Mutating a nanobody against ribosomal protein uL29

The target was large ribosomal subunit protein uL29 from Katanobacteria.

Target sequence: MAKQKERLAELREKTADELQIQVAETTKDFLKRSVDRHFSDSVKSHVLRDMRKDRARMLTIRSEKLKDNN

Starting nanobody, numbered sequentially: QVQLQESGGGLVMTGGSLRLSCAVSGRSVEELTVAWFRQAPGKEREFVSGMLLYLTTTYSADSVKDRFTISRDKTKNTVYLQMNSLKPEDTAVYYCAASGEVLMFVSTRESQYDYWGQGTQVTVSS

Folding the sequences together gives this model.
């Protein structure tokens, strides 16, 4: 079963503004944690990979929604 | 392989408090998104509260957001749900659930959670 398809459906229920807010807030929190903690053993490569993939999904869907307004 | 075990359920009077625990084994809680869901008799299971444990970002359903607080203790690899000002409508089996994928925000959909505990009963009496 495509768990990714269900994630995309969840994301498509959000507005372009809601997606932008979520991306900005989570990115800010991630950067703050990265400054406050060492990048060594406390940050796993799969965490970074997963977040980058989901951010890309969110930004792609946001872009689609903005084009639909044109 | 991730396993989840809930505890802390029980009977409590209206207005009372309980703290649920979700002990996680197999992986560090910091690598997971964890959420609590609940199912009242005859109803569908619904999202309660969740946390991106690496970032400590939380999100709670509107019906509980001013009464329930999710937190974690990474040294015990455990997630907590502090439930205050309990009401009879909070009566349900409470499940903790975890996603093996770290998302940019807490998902309210069951389909995003790969691992589930067996549940703990919470009963709030008048």

All structures and binding effects here are model predictions, and experiments might show something different.

1. One would expect the F105Y/S111Y variant to bind more tightly than the starting design. In CDR3, S111 had touched only target E6, whereas Y111 lay against K3, E6, R7 and E10 and hydrogen-bonded to E10. Y105 largely kept the phenylalanine's contacts and added target L19. The broader coverage by Y111 probably helped, though the mutations came together. This variant became the parent, the design on which further mutations were made.

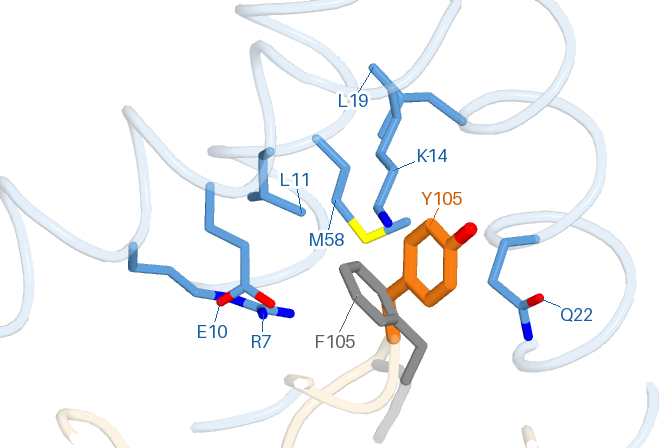
F105Y beside target R7, L11, K14, L19, Q22 and M58, with the old side chain gray, the new one orange and target residues blue. Dashes in these pictures mark polar contacts in a single prediction; the text follows the consensus of the predictions, so the two can differ.

2. After S99T, L103R, Y105F and Y111S, the predicted interface was about as stable as before. R103 still packed against target R7, despite their like charges, and S111 traded the tyrosine's broad contact for a hydrogen bond to target E6. New CDR2 contacts with target T26 and M51 may have compensated. The parent was kept.

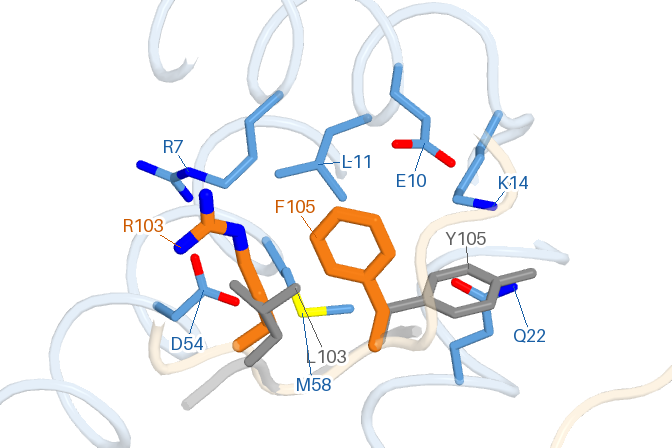
Y105F and L103R near target R7, L11, D54 and M58.

3. Introduced together, L55F, M104L, Y105F and Y111S compromised the predicted affinity. F55, in CDR2, exchanged target F30 for M51, and neighboring T56 lost its hydrogen bonds to target D29. L104 kept the methionine's packing partners, but S111 touched only target E6. Losses in both loops probably contributed.

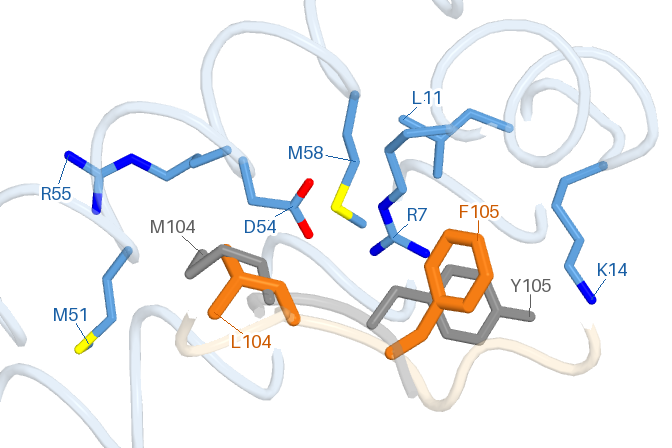
M104L and Y105F among target L11, K14, M51, D54 and M58.

4. Applied to the parent, S99T, G100P, Y105L and D114G favored binding in the model. L105 kept most of the tyrosine's contacts, G114 gave up a salt bridge to target K3, and T99 and P100 made little or no contact. Proline may have stiffened CDR3, and binder L55 gained target M51, but no one mutation could be credited. All four were carried forward.

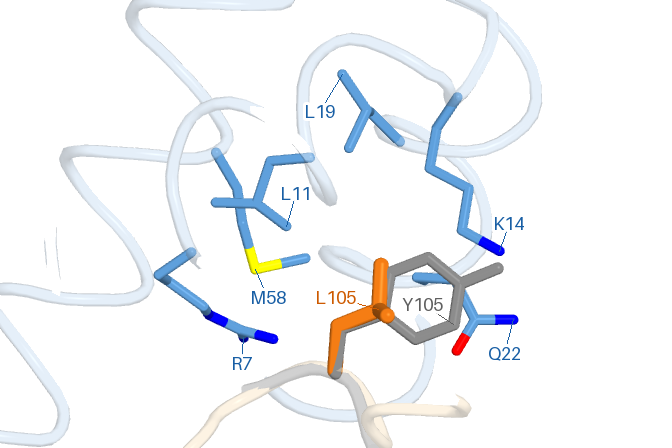
Y105L beside target L11, K14, Q22 and M58.

5. Put simply, L52V, T56S, T99I and S107T were predicted to make the binder stick much less tightly. T107 kept the hydrogen bond to target E10. However, S56 bonded to target R33 instead of D29, and binder T57 lost its backbone bond to D29. Loosening this CDR2 anchor was a plausible cause.

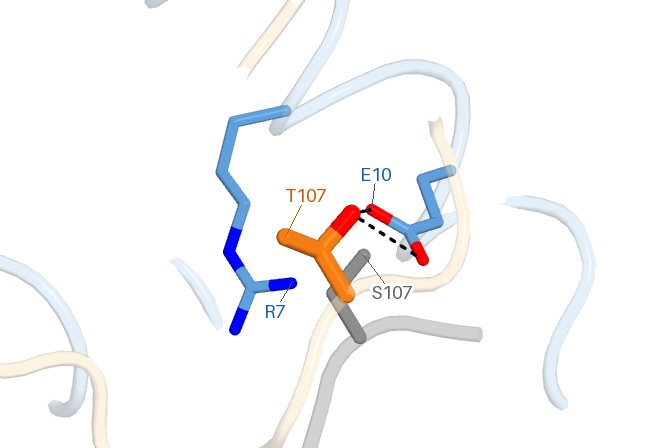
S107T next to target R7 and E10.

6. One would expect the L55E/T99W/M104W/Q112E variant to bind far more weakly than the parent. The model could not place it reliably, so its contacts were unknown. A carboxylate replacing L55 would face target D29 and the nonpolar F30 and M51, a likely mismatch, and two tryptophans added considerable bulk.

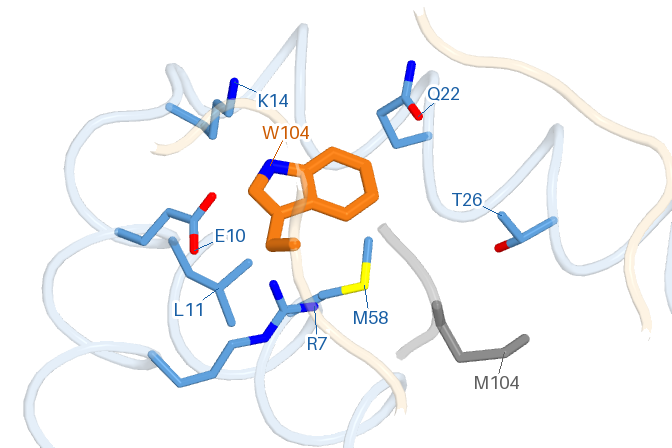
M104W overlaid on the parent's pose, with target Q22, T26 and M58.

7. With L53M, the modelled interface was much less stable. In CDR2, L53 had only grazed target V47 and M51, and methionine made no lasting contact. Binder Y54 lost target V43 and T57 lost T26. These small changes hardly explained the drop, although a longer side chain may have disturbed the loop.

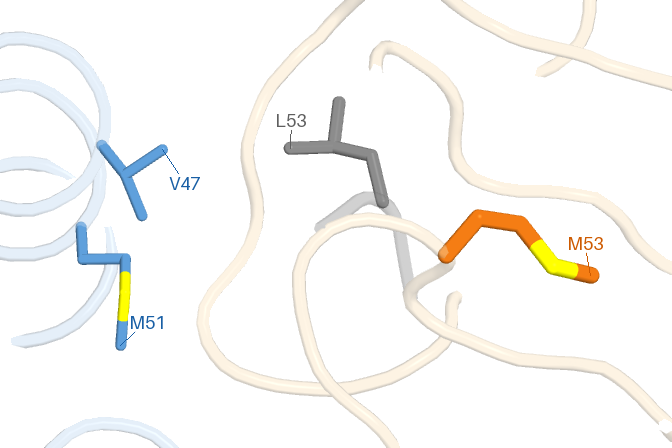
L53M near target V47 and M51.

8. Combining Y54V, L103A, M104Y and Y111R lowered the computed affinity. Y104 spread over more of the target and hydrogen-bonded to T27, but A103 only brushed target R7, and R111 retained only E6. Binder T56 and T57 also lost bonds to target D29. Extra contact at one position apparently could not cover losses elsewhere.

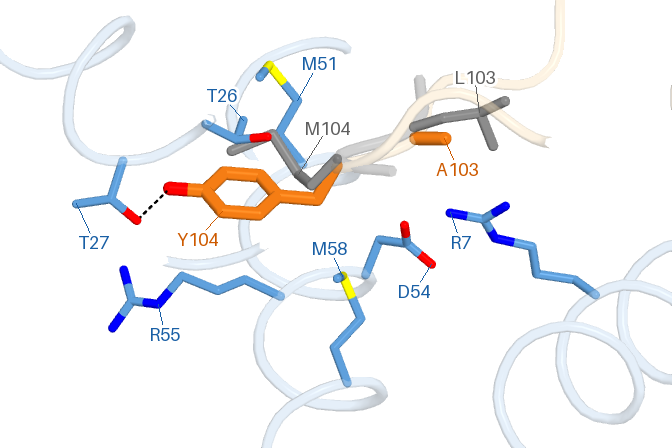
M104Y and L103A among target R7, T26, T27, D54 and M58.

9. On its own, L103Q was predicted to disfavor binding. Glutamine kept the packing against target R7 and added a hydrogen bond, yet binder Y111 lost packing on target E10 and Q112 its backbone bond to K3. The new bond may have been worth less than these neighboring contacts.

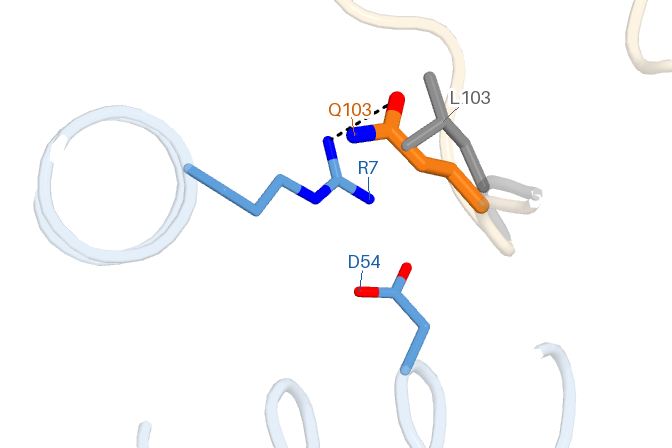
L103Q with target R7 and D54.

10. L55V made the binder stick less tightly in the model. Leucine had reached target D29, F30 and M51, while the shorter valine missed M51. This largely nonpolar patch seemed to need leucine's reach.

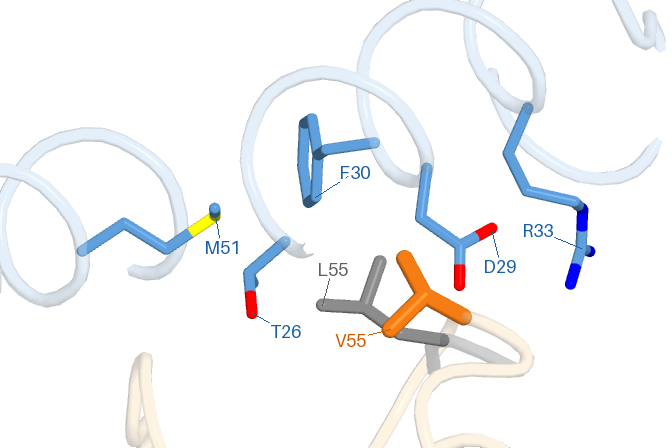
L55V facing target D29, F30 and M51.

11. One would expect the S107D variant to bind more weakly than the parent. Serine had hydrogen-bonded to target E10. Aspartate formed a salt bridge with target R7 but put a negative charge beside E10, and binder Y111 lost its hold on that glutamate. Repulsion probably outweighed the new ion pair.

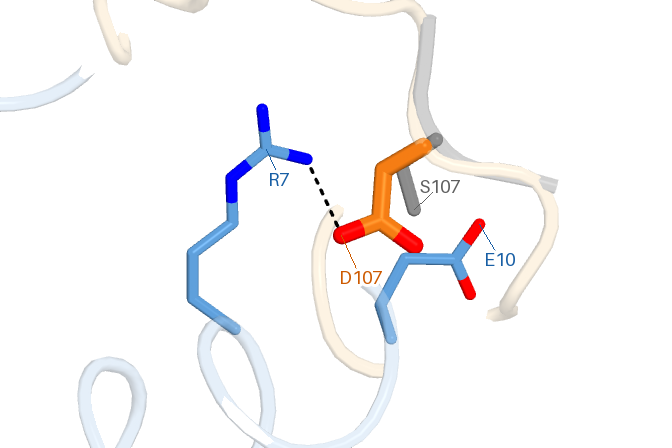
S107D with target R7 and E10.

12. After M104Q, the predicted interface was far less stable. Glutamine kept the backbone hydrogen bonds to target T26 and D54 and touched more residues, but lost target M51. Burying a polar amide where methionine had sat probably cost more in desolvation than its new bond to the target V23 backbone repaid.

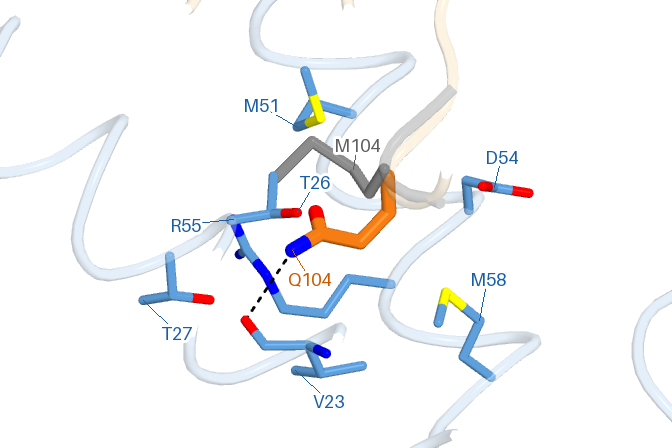
M104Q among target V23, T26, M51, D54 and M58.

13. Introduced as a pair, L55F and M104L severely compromised the predicted affinity. F55 kept leucine's partners and added target R33, while L104 lost the backbone bond to target T26. Binder Y111 also slipped off target R7 and E10. Both mutations preserved hydrophobicity, so shape probably mattered, though their effects could not be separated.

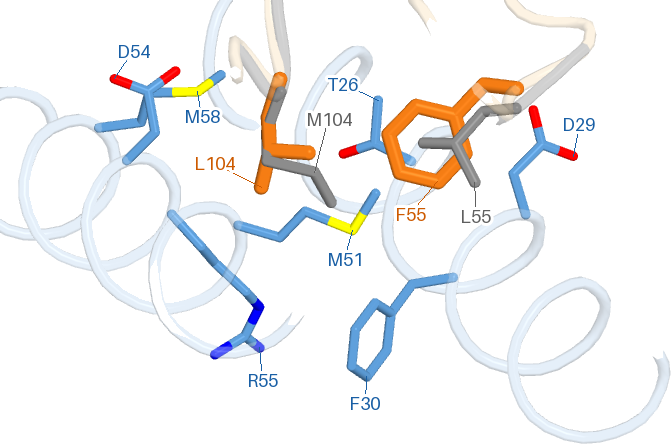
M104L and L55F beside target T26, F30, M51 and D54.

14. Applied together, T99S and Q112Y strongly disfavored binding in the model. Q112 had made a backbone hydrogen bond to target K3, which Y112 merely brushed, and S99 lost threonine's marginal contact with that lysine. Binder Y111 no longer packed against target R7 and E10, suggesting that it depended on its surroundings.

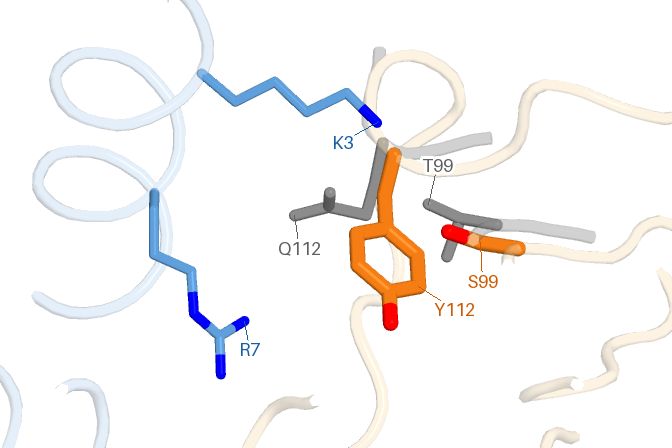
Q112Y and T99S near target K3 and R7.

15. Y111S alone was predicted to make the binder stick far less tightly. A ring covering target K3, E6, R7 and E10 gave way to a lone hydrogen bond with E6. This isolated the tyrosine's value in this parent, although the same mutation had been tolerated alongside others in variant 2.

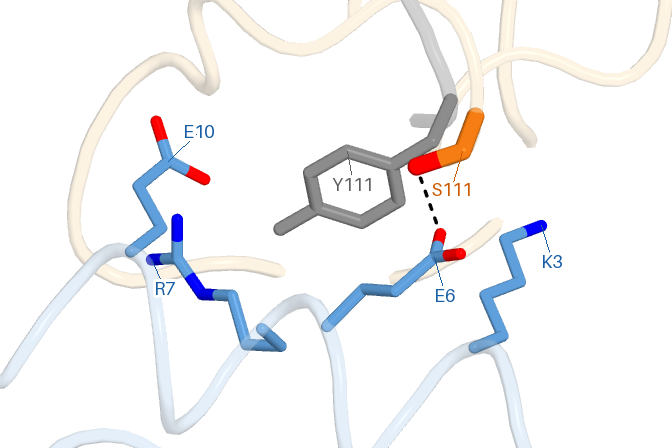
Y111S against target K3, E6, R7 and E10.

16. One would expect the L53W/L55Q/R109L/Y111F variant to bind much more weakly than the parent. Its placement was too uncertain to read contacts from. The mutations enlarged position 53, made 55 polar, and removed the groups through which R109 and Y111 had bonded to target E13 and E10; any could have contributed.

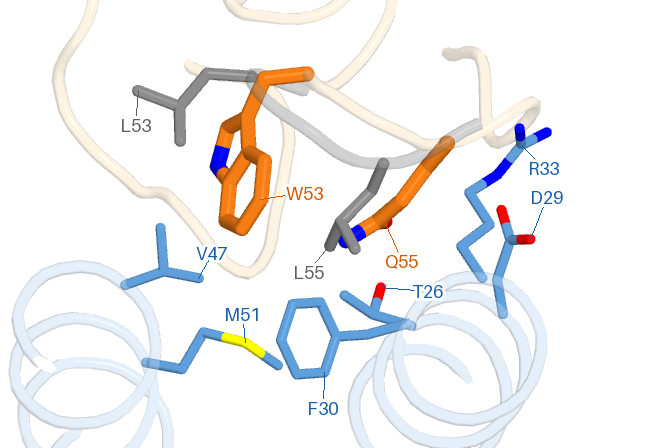
L55Q and L53W with target D29, F30, V47 and M51.

17. With L53G, the modelled interface was more stable. Glycine made no lasting contact itself, but binder Y54 gained target M51 while losing V43, L55 gained F39, and E30 in CDR1 formed a salt bridge with target R33. Given the result with methionine, removing the side chain may have let CDR2 settle better. This variant became the parent.

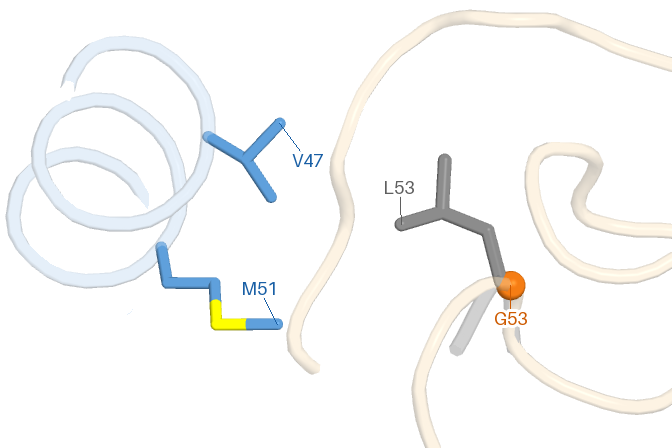
L53G near target V47 and M51.

18. Introducing L105F roughly conserved the predicted affinity. Phenylalanine added target L11, K14, E18 and L19 to leucine's Q22 and M58, but binder M104 lost its backbone bond to target T26 and Y111 its packing on R7. Gains and losses apparently balanced, and leucine stayed.

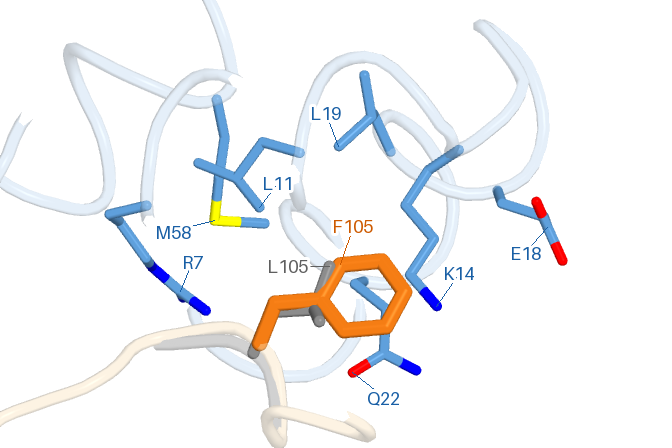
L105F among target L11, K14, E18, L19, Q22 and M58.

19. Applied to the parent, T57P and Y111E were predicted to disfavor binding. Proline, lacking both a hydroxyl and a backbone NH, packed against target E25, T26 and D29 but lost threonine's hydrogen bonds to D29. E111 made no lasting contact, perhaps repelled by target E6 and E10. Neither mutation was kept.

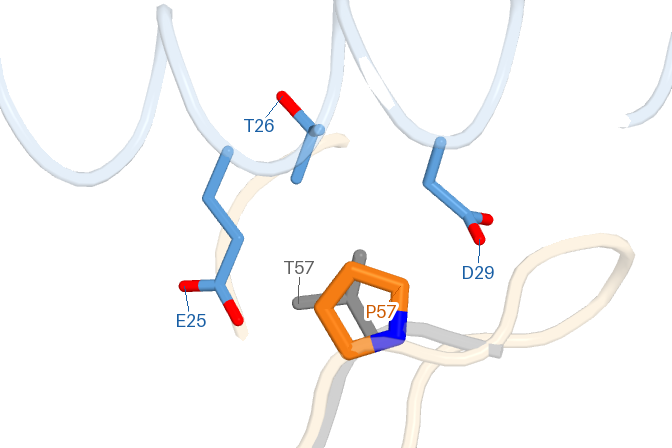
T57P beside target E25, T26 and D29.

The best design was variant 17, carrying L53G, S99T, G100P, F105L, S111Y and D114G. It had a confidently modelled interface and was predicted to bind far better than the starting nanobody.

Final sequence: QVQLQESGGGLVMTGGSLRLSCAVSGRSVEELTVAWFRQAPGKEREFVSGMLGYLTTTYSADSVKDRFTISRDKTKNTVYLQMNSLKPEDTAVYYCAATPEVLMLVSTREYQYGYWGQGTQVTVSS

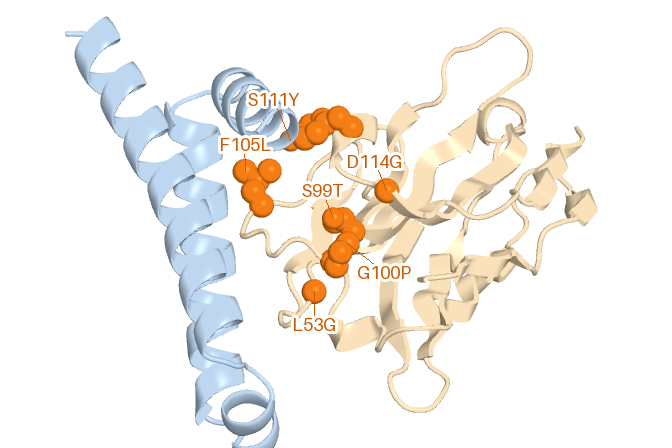
The final complex, with the target pale blue, the binder pale orange and side chains that differ from the start as orange spheres.

Overall, the predictions favored a binder holding this largely helical target with both CDR3 and CDR2. In CDR3, they favored tyrosine at 111 across target K3, E6, R7 and E10, a small neutral hydrogen-bonding residue at 107 for E10, and leucine at 103. Position 104 did best as methionine, packed against target T26, M51 and D54, while 105 accepted leucine or phenylalanine against Q22 and M58. In CDR2, they favored leucine at 55 for target F30 and M51, threonines at 56 and 57 bonding to D29, and glycine at 53.

The predictions argued against acidic side chains near target E10, glutamine in place of L103 or M104, a shorter residue at 55 and a longer one at 53. Added contacts were a poor guide, since they often came at the expense of those already made by Y111 or the CDR2 threonines.